User: The target is a DUF58 domain-containing protein from Actinomycetes.

Target sequence: MATVTFRDETATGRPVTAWQVTGLPERMTVRELITLRIREEVTRHNARPGDRFTGLVRPDDAETDRDGHRLREPRHIDWRRQAEIAERAFLANGFFVLAGDRQVDHLDDVVDLTTDPDLVFIKLVALAGG

Starting minibinder: MSKKEKEEKLKKRFLLYLKKRIQAYYKKEKGVDAYIEIKGSKIYYEYDGKEYIFDLDKHSGDPEILAKEYIKTLQ

Predicted starting complex, target first:
């Protein structure tokens, strides 16, 4: 059984947030880890739905600011849809992921959580201008 | 971790960040998956038969501003 730590950091290594998920397989793909992170974020949001979702990627019909993603109204989020959005964002270079000091840039890359239990997520500032 | 080790880690982190921003630029603007190599403090990449080098040791200032300004030079 393994534990992953999801860390959000700036490009300069300044920590933003960190949290853990326990009871995992020792080896997981990047796809599985992104999906796991999204399900955990959505579960936390849906337990007490407000008008602000503080997860990795913007949900449908939301507006992003420095404090997260503002929904038009409090609502539940569908984790399957949110996971699809996150995968597209990863593939479109919306954020990147480090396992230890190594970038993992393919969804089928395998992470050994007994060796690399920390995953660092870094969002790219709006690169494409729209 | 020593002061020197922290500095090396932050340099590596920035070079990975800039690599990813260059990749995103070429994917969006040119439709290609640019191959980019980091060696020491430098980023090497090629587009349309031309080689490009970014040398972190030749720059100073805020890393996020530096990355934004460098991407502007590709346009």
């Amino acid at each position: 059984m393994a534990t992953v730590t999801f860390r959000d950091e700036t490009a300069t290594g300044r920590p933003v947030t960190a949290w853990q998920v326990t009871g995992l397989p020792e080896r997981m793909t990047v796809r599985e880890l992104i999906t796991l992170r999204i399900r955990e974020e959505v579960t936390r949001h849906n337990a007490r739905p407000g008008d602000r979702f503080t997860g990795l990627v913007r949900p449908d019909d939301a507006e992003t600011d420095r404090d997260g993603h503002r929904l038009r109204e409090p609502r539940h989020i569908d984790w399957r849809r949110q996971a699809e959005i996150a995968e597209r964002a990863f593939l479109a270079n919306g954020f990147f992921v480090l396992a230890g000091d190594r970038q993992v840039d393919h969804l089928d890359d395998v992470v050994d959580l007994t060796t690399d239990p920390d995953l660092v997520f870094i969002k790219l500032v709006a690169l494409a201008g729209g | 971790m020593s002061k020197k080790e922290k500095e090396e880690k932050l340099k590596k982190r920035f070079l990975l960040y800039l690599k990813k921003r260059i990749q995103a630029y070429y994917k969006k603007e040119k439709g290609v998956d640019a191959y980019i190599e980091i060696k020491g403090s430098k980023i090497y990449y090629e587009y349309d038969g031309k080689e490009y080098i970014f040398d972190l040791d030749k720059h100073s200032g805020d890393p996020e501003i530096l990355a934004k300004e460098y991407i502007k030079t590709l346009q």

All structures and binding changes here are computed predictions, not lab measurements.

What happens to binding if we give the binder Arg21Glu?

Reply: Predicted binding gets weaker, so the start remains the working design. Position 21 is in the binder's first helix, but neither version is placed reliably on the target, so contacts cannot explain the drop.

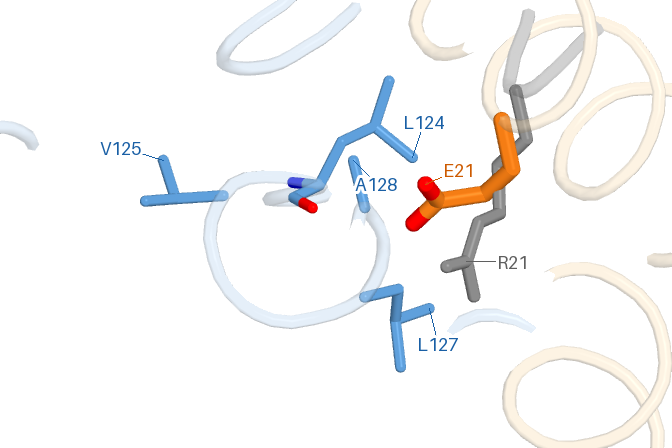
Arg21Glu, with the old side chain in gray, the new one in orange, and target residues Leu124, Val125, Leu127 and Ala128 in blue. Throughout, dashed lines are the polar contacts of just the one model drawn; the description keeps to bonds found in a majority of the models.

User: Does the mutant with Lys20Asn and Lys28Asn bind better than the working design?

Reply: Yes, predicted binding improves greatly, and this becomes the working design. The binder now adopts a well-defined pose, with Asn20 lying against target Phe96 and Leu124 and hydrogen bonding to target Gln103. Asn28, further along the first helix, makes no lasting contact. That suggests Asn20 matters more, though the mutations come together and neither can take sole credit.

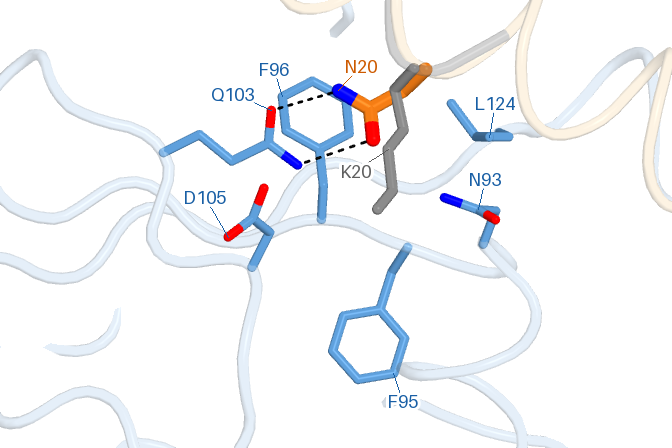
Lys20Asn, with target residues including Asn93, Phe96, Gln103 and Leu124.

User: Is Lys9Tyr an upgrade?

Reply: No, it is predicted to be a sideways move, and Lys9 stays. The lysine has no stable target partner, and tyrosine only grazes target Glu9. Binder Arg13 gains a hydrogen bond to the backbone of target Thr10, without evident benefit.

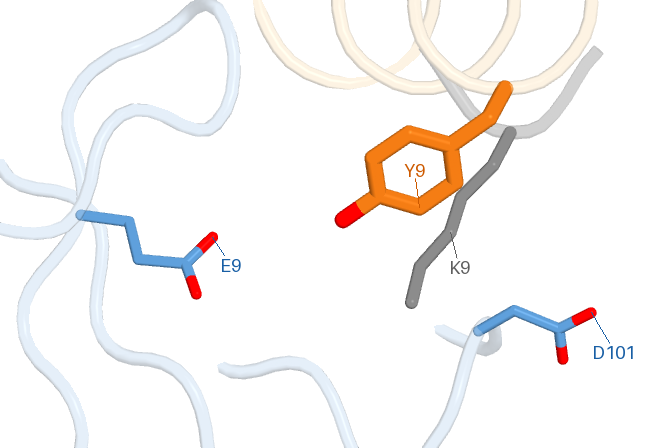
Lys9Tyr, with target Glu9 and Asp101.

User: Does Arg21Gln weaken or strengthen the binder's grip?

Reply: Neither, the modelled grip is essentially unchanged, so the mutation is not kept. Both side chains rest against target Leu124, so glutamine seems simply to take over arginine's packing.

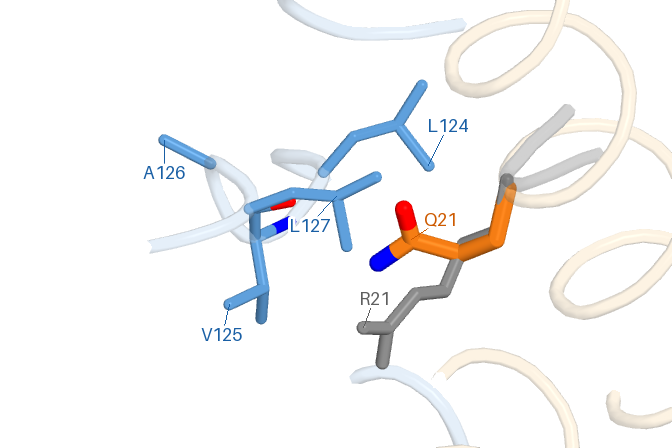
Arg21Gln, with target Leu124 through Leu127.

User: Is complex formation favoured or disfavoured by Arg21Glu in the current working design?

Reply: It is predicted to be favoured, and Glu21 is carried forward. Glutamate keeps the contact with target Leu124, adds packing against target Val125 and hydrogen bonds to that residue's backbone, where an amide NH suits a carboxylate. The same mutation hurts the starting design, so its value probably depends on the pose that comes with Asn20 and Asn28.

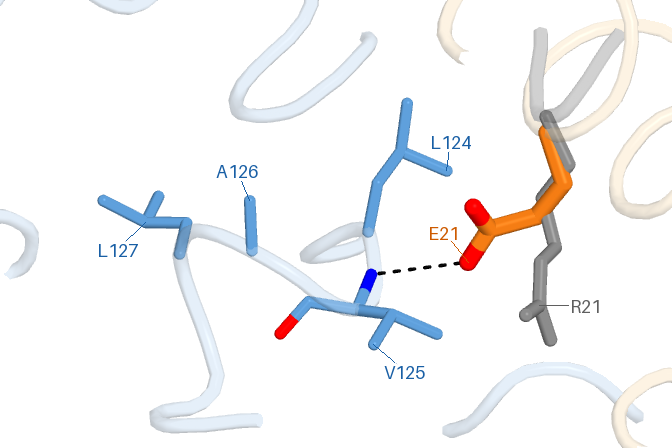
Arg21Glu, with target Leu124 through Leu127.

User: True or false: Tyr17Leu with Lys19Glu changes binding very little.

Reply: False; predicted binding deteriorates sharply, and both are dropped. In the working design, Tyr17 sits against a hydrophobic target patch of Ala11, Phe96, Ile122 and Leu124, while Lys19 just brushes target Gln103. The mutant has no dependable pose. Losing the ring is a plausible cause, but the charge reversal may contribute.

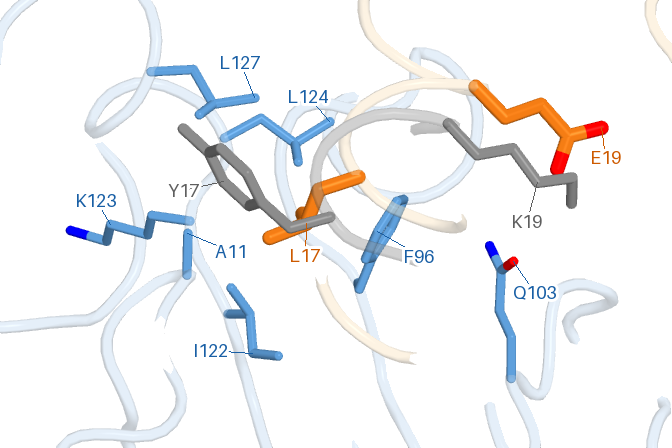
Tyr17Leu and Lys19Glu, with target residues including Ala11, Phe96, Gln103, Ile122 and Leu124.

User: What happens to binding if we go with Asn28Val?

Reply: It is predicted to weaken, so Asn28 stays. Asparagine lightly touches target Ala92, whereas valine leans on target Leu127. That new contact does not explain the loss, though valine's β-branched shape may suit the helix poorly.

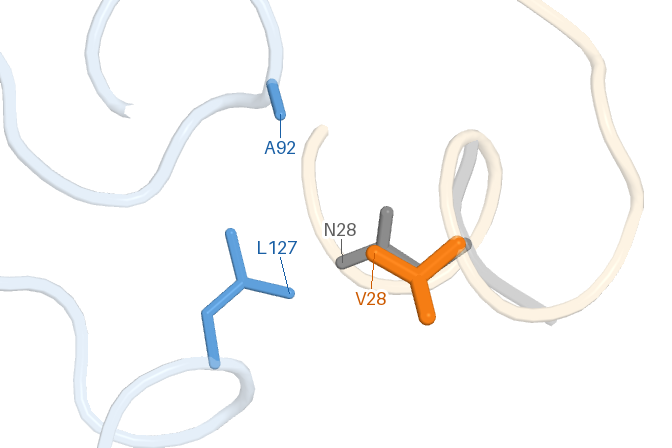
Asn28Val, with target Ala92 and Leu127.

User: Compared with the working design, does Asn20Thr improve binding?

Reply: No, computed binding declines steeply, and Asn20 is retained. Asparagine fits against target Phe96 and Leu124 while hydrogen bonding to Gln103; with threonine, the binder cannot be placed with confidence. Threonine is also polar, but its shorter, branched side chain probably cannot reproduce that arrangement.

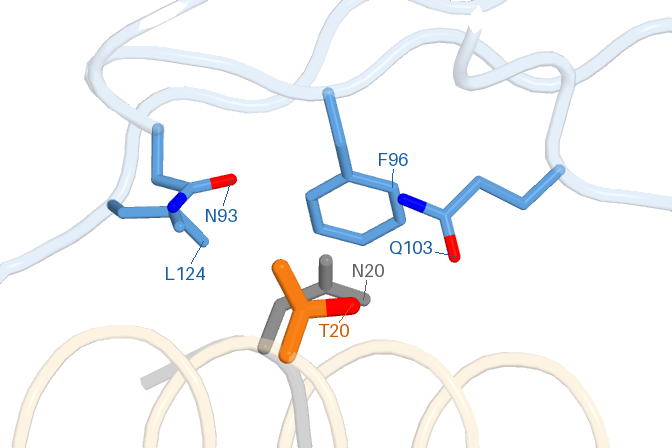
Asn20Thr, with target Asn93, Phe96, Gln103 and Leu124.

User: Is Tyr17Arg together with Asn20Tyr an upgrade?

Reply: No, it is a large predicted downgrade, and neither is kept. The mutations replace Tyr17 and Asn20, which both cover target Phe96 and Leu124, and no clear pose remains. A charge facing a hydrophobic patch and a bulky ring in place of a small amide could each do harm, but their effects cannot be separated here.

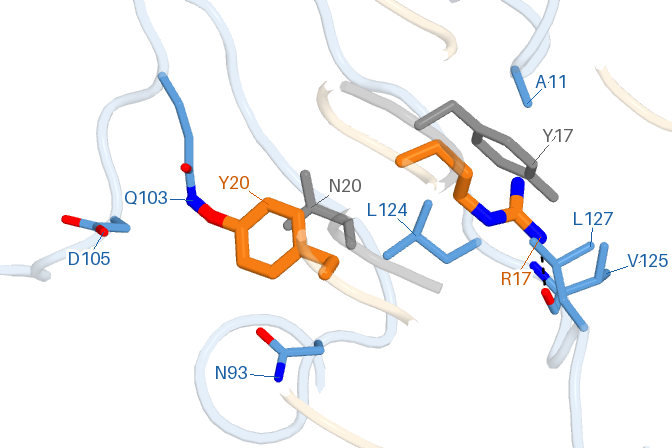
Tyr17Arg and Asn20Tyr, with target residues including Ala11, Asn93, Gln103 and Leu124.

User: Does Tyr17Met loosen or tighten the grip?

Reply: It loosens the modelled grip greatly, so Tyr17 stays. Methionine still reaches target Ala11 and Phe96 but gives up Ile122 and Leu124, and binder Glu21 loses its packing against target Val125. A flexible hydrophobic chain apparently cannot cover this patch as a broad ring does.

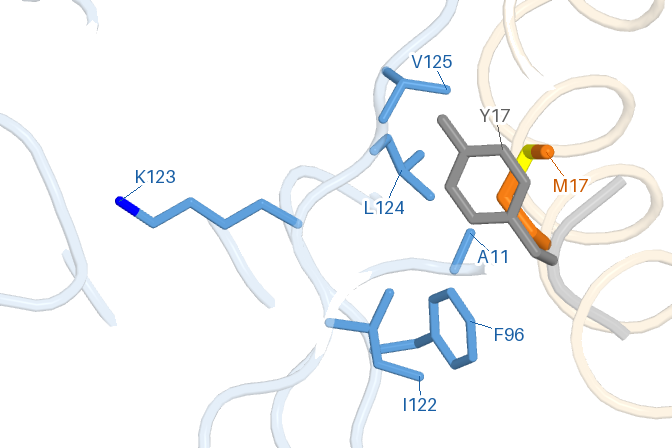
Tyr17Met, with target Ala11, Phe96 and Ile122 through Val125.

User: Does Asn28Tyr favour or disfavour complex formation?

Reply: It disfavours it in the prediction and is set aside. Tyrosine turns a glancing contact with target Ala92 into packing and a hydrogen bond to its backbone. However, binder Leu16 comes away from target Phe96 and Leu98, so a gain at the edge seems to cost more valuable hydrophobic contact.

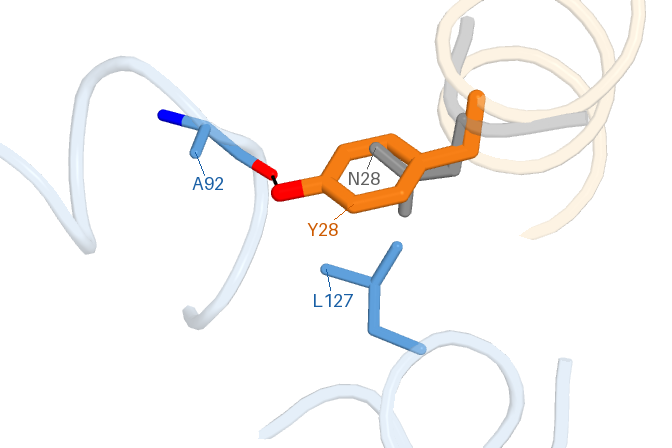
Asn28Tyr, with target Ala92 and Leu127.

User: True or false: Tyr17His makes little difference to binding.

Reply: False; computed binding is far worse, and the working design stands. Histidine keeps target Ala11, Phe96 and Leu124 and trades Ile122 for Val125. Binder Arg13 even gains a salt bridge to target Asp101, and binder Lys19 a hydrogen bond to target Gln103. These contacts do not account for so large a drop, though a smaller, more polar ring may suit the patch poorly.

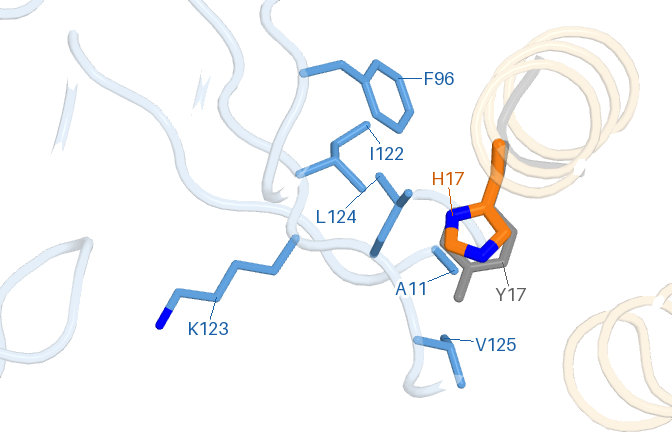
Tyr17His, with target Ala11, Phe96 and Ile122 through Val125.

User: What does Phe14Thr do to binding?

Reply: Predicted binding improves, and Thr14 joins the working design. Phenylalanine only skims target Ala11, and threonine has no persistent contact. Elsewhere, binder Leu10 and Pro63 settle against target Thr12 and Ala11, respectively, and binder Tyr17 hydrogen bonds to the backbone of target Val125, although binder Glu21 loses its packing there. Removing a bulky ring may let neighbouring residues seat better.

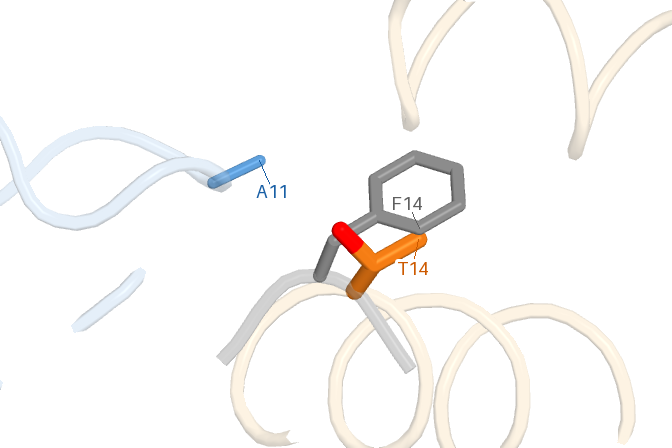
Phe14Thr, with target Ala11.

User: Does the Glu21Gln mutant improve on the working design?

Reply: Yes, it is expected to bind better, and Gln21 is kept. Glutamate at this stage rests only on target Leu124. Glutamine keeps that contact, reaches target Leu127 and hydrogen bonds to the backbone of Val125. Binder Lys27 gains a hydrogen bond to target Asn93 and binder Lys68 meets Leu127, while binder Tyr17 leaves target Ile122. A neutral amide may sit more comfortably among leucines, but the earlier Arg21Gln mutant shows no gain, so the advantage appears to depend on Thr14.

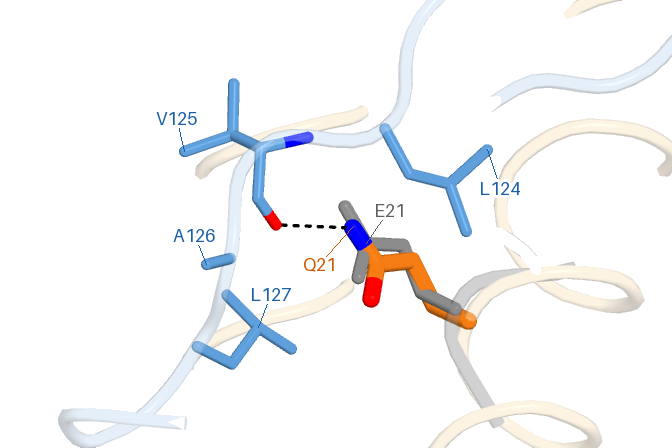
Glu21Gln, with target Leu124 through Leu127.

User: Is Tyr17Leu on its own an upgrade?

Reply: No, it is a predicted downgrade, so Tyr17 remains. Leucine touches target Ala11 and Val125 but loses Phe96, Leu124 and the hydrogen bond to the Val125 backbone. Other contacts shift too: binder Asn20 gains a hydrogen bond to target Asn93, while binder Gln21 and Pro63 leave target Leu127 and Ala11. Leucine probably lacks the reach needed here, and it has no hydroxyl.

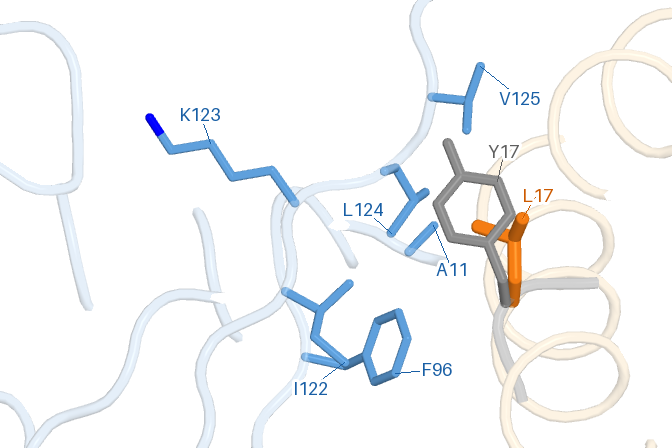
Tyr17Leu, with target Ala11, Phe96 and Ile122 through Val125.

User: Does Lys27Ile weaken or strengthen the hold on the target?

Reply: Neither, the computed hold is about the same, and Lys27 stays. Lysine hydrogen bonds to target Asn93 and the backbone of Leu91, whereas isoleucine packs against target Ala92 and Asn93. Binder Tyr17 regains target Ile122, and binder Lys19 and the Asn20 backbone hydrogen bond to target Gln103 and Asn93, respectively. The gains and losses seem to cancel.

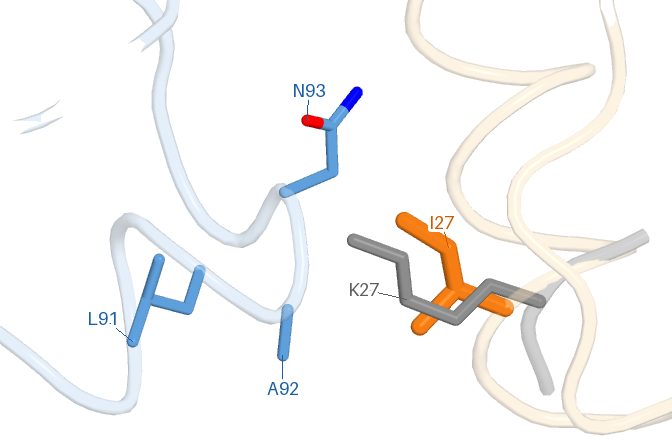
Lys27Ile, with target Leu91, Ala92 and Asn93.

User: Is complex formation favoured or disfavoured by Gln23Tyr with Ala24Leu?

Reply: Disfavoured, according to the prediction, so neither is adopted. Tyr23 replaces a hydrogen bond to target Asn93 with packing, while Leu24 keeps alanine's contact with Asn93 and adds target Ala126. Despite some gains elsewhere, binder Tyr17 and Lys27 lose their hydrogen bonds to the target backbone, and binder Arg13 leaves target Ile122. The added bulk may displace the helix, though either mutation could be responsible.

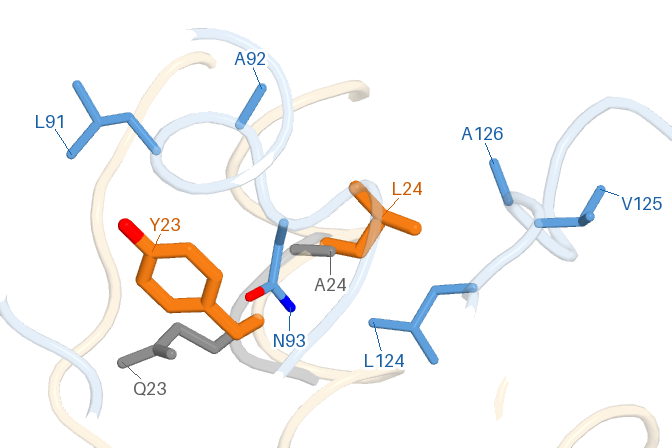
Gln23Tyr and Ala24Leu, with target residues including Leu91, Asn93, Val125 and Ala126.

User: True or false: Ile71Val changes binding very little.

Reply: True, predicted binding is on a par, and Ile71 stays. Either side chain reaches target Leu127 from the binder's second helix, so isoleucine's extra carbon appears dispensable.

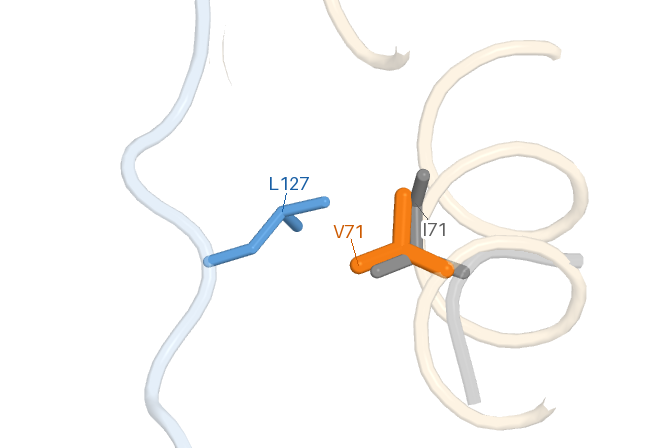
Ile71Val, with target Leu127.

User: Which design ranks best overall?

Reply: The one carrying Phe14Thr, Lys20Asn, Arg21Gln and Lys28Asn. It has a confidently modelled interface and is predicted to bind far better than the start.

Final sequence: MSKKEKEEKLKKRTLLYLKNQIQAYYKNEKGVDAYIEIKGSKIYYEYDGKEYIFDLDKHSGDPEILAKEYIKTLQ

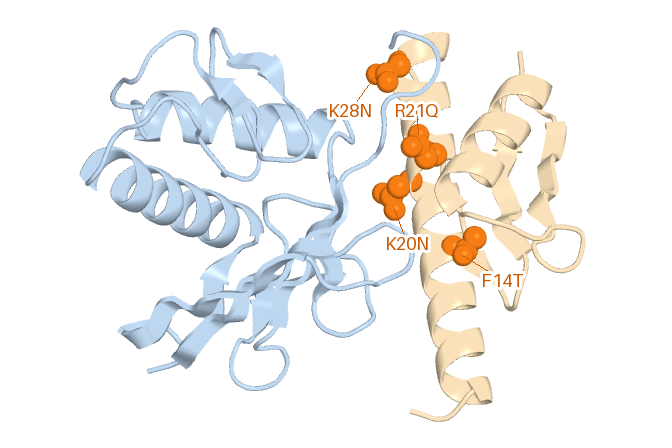
The whole final complex, with the target in pale blue, the binder in pale orange and side chains that differ from the start as orange spheres.

User: What does this target want from a binder?

Reply: The predictions favour a helix that covers target Phe96 and Leu124 with Tyr17 and Asn20. Tyrosine supplies a broad ring and a hydroxyl that reaches the target backbone, while asparagine supplies a compact amide for target Gln103. At binder position 21, they favour a side chain that hydrogen bonds to the backbone of target Val125, with glutamine ahead of glutamate once position 14 is threonine.

Around that centre, binder Leu16 lies against target Phe96 and Leu98, binder Arg13 forms a salt bridge with target Glu9, and binder Gln23 and Lys27 hydrogen bond to target Asn93. The second helix adds packing against target Ala11, Thr12, Val125 and Leu127. Binder positions 9, 27 and 71 tolerate the substitutions tried.

The predictions argue against methionine, histidine or leucine at 17, threonine at 20, valine or tyrosine at 28, and enlarging 23 and 24 together. Extra contacts at the edge seem not to pay when they disturb the centre.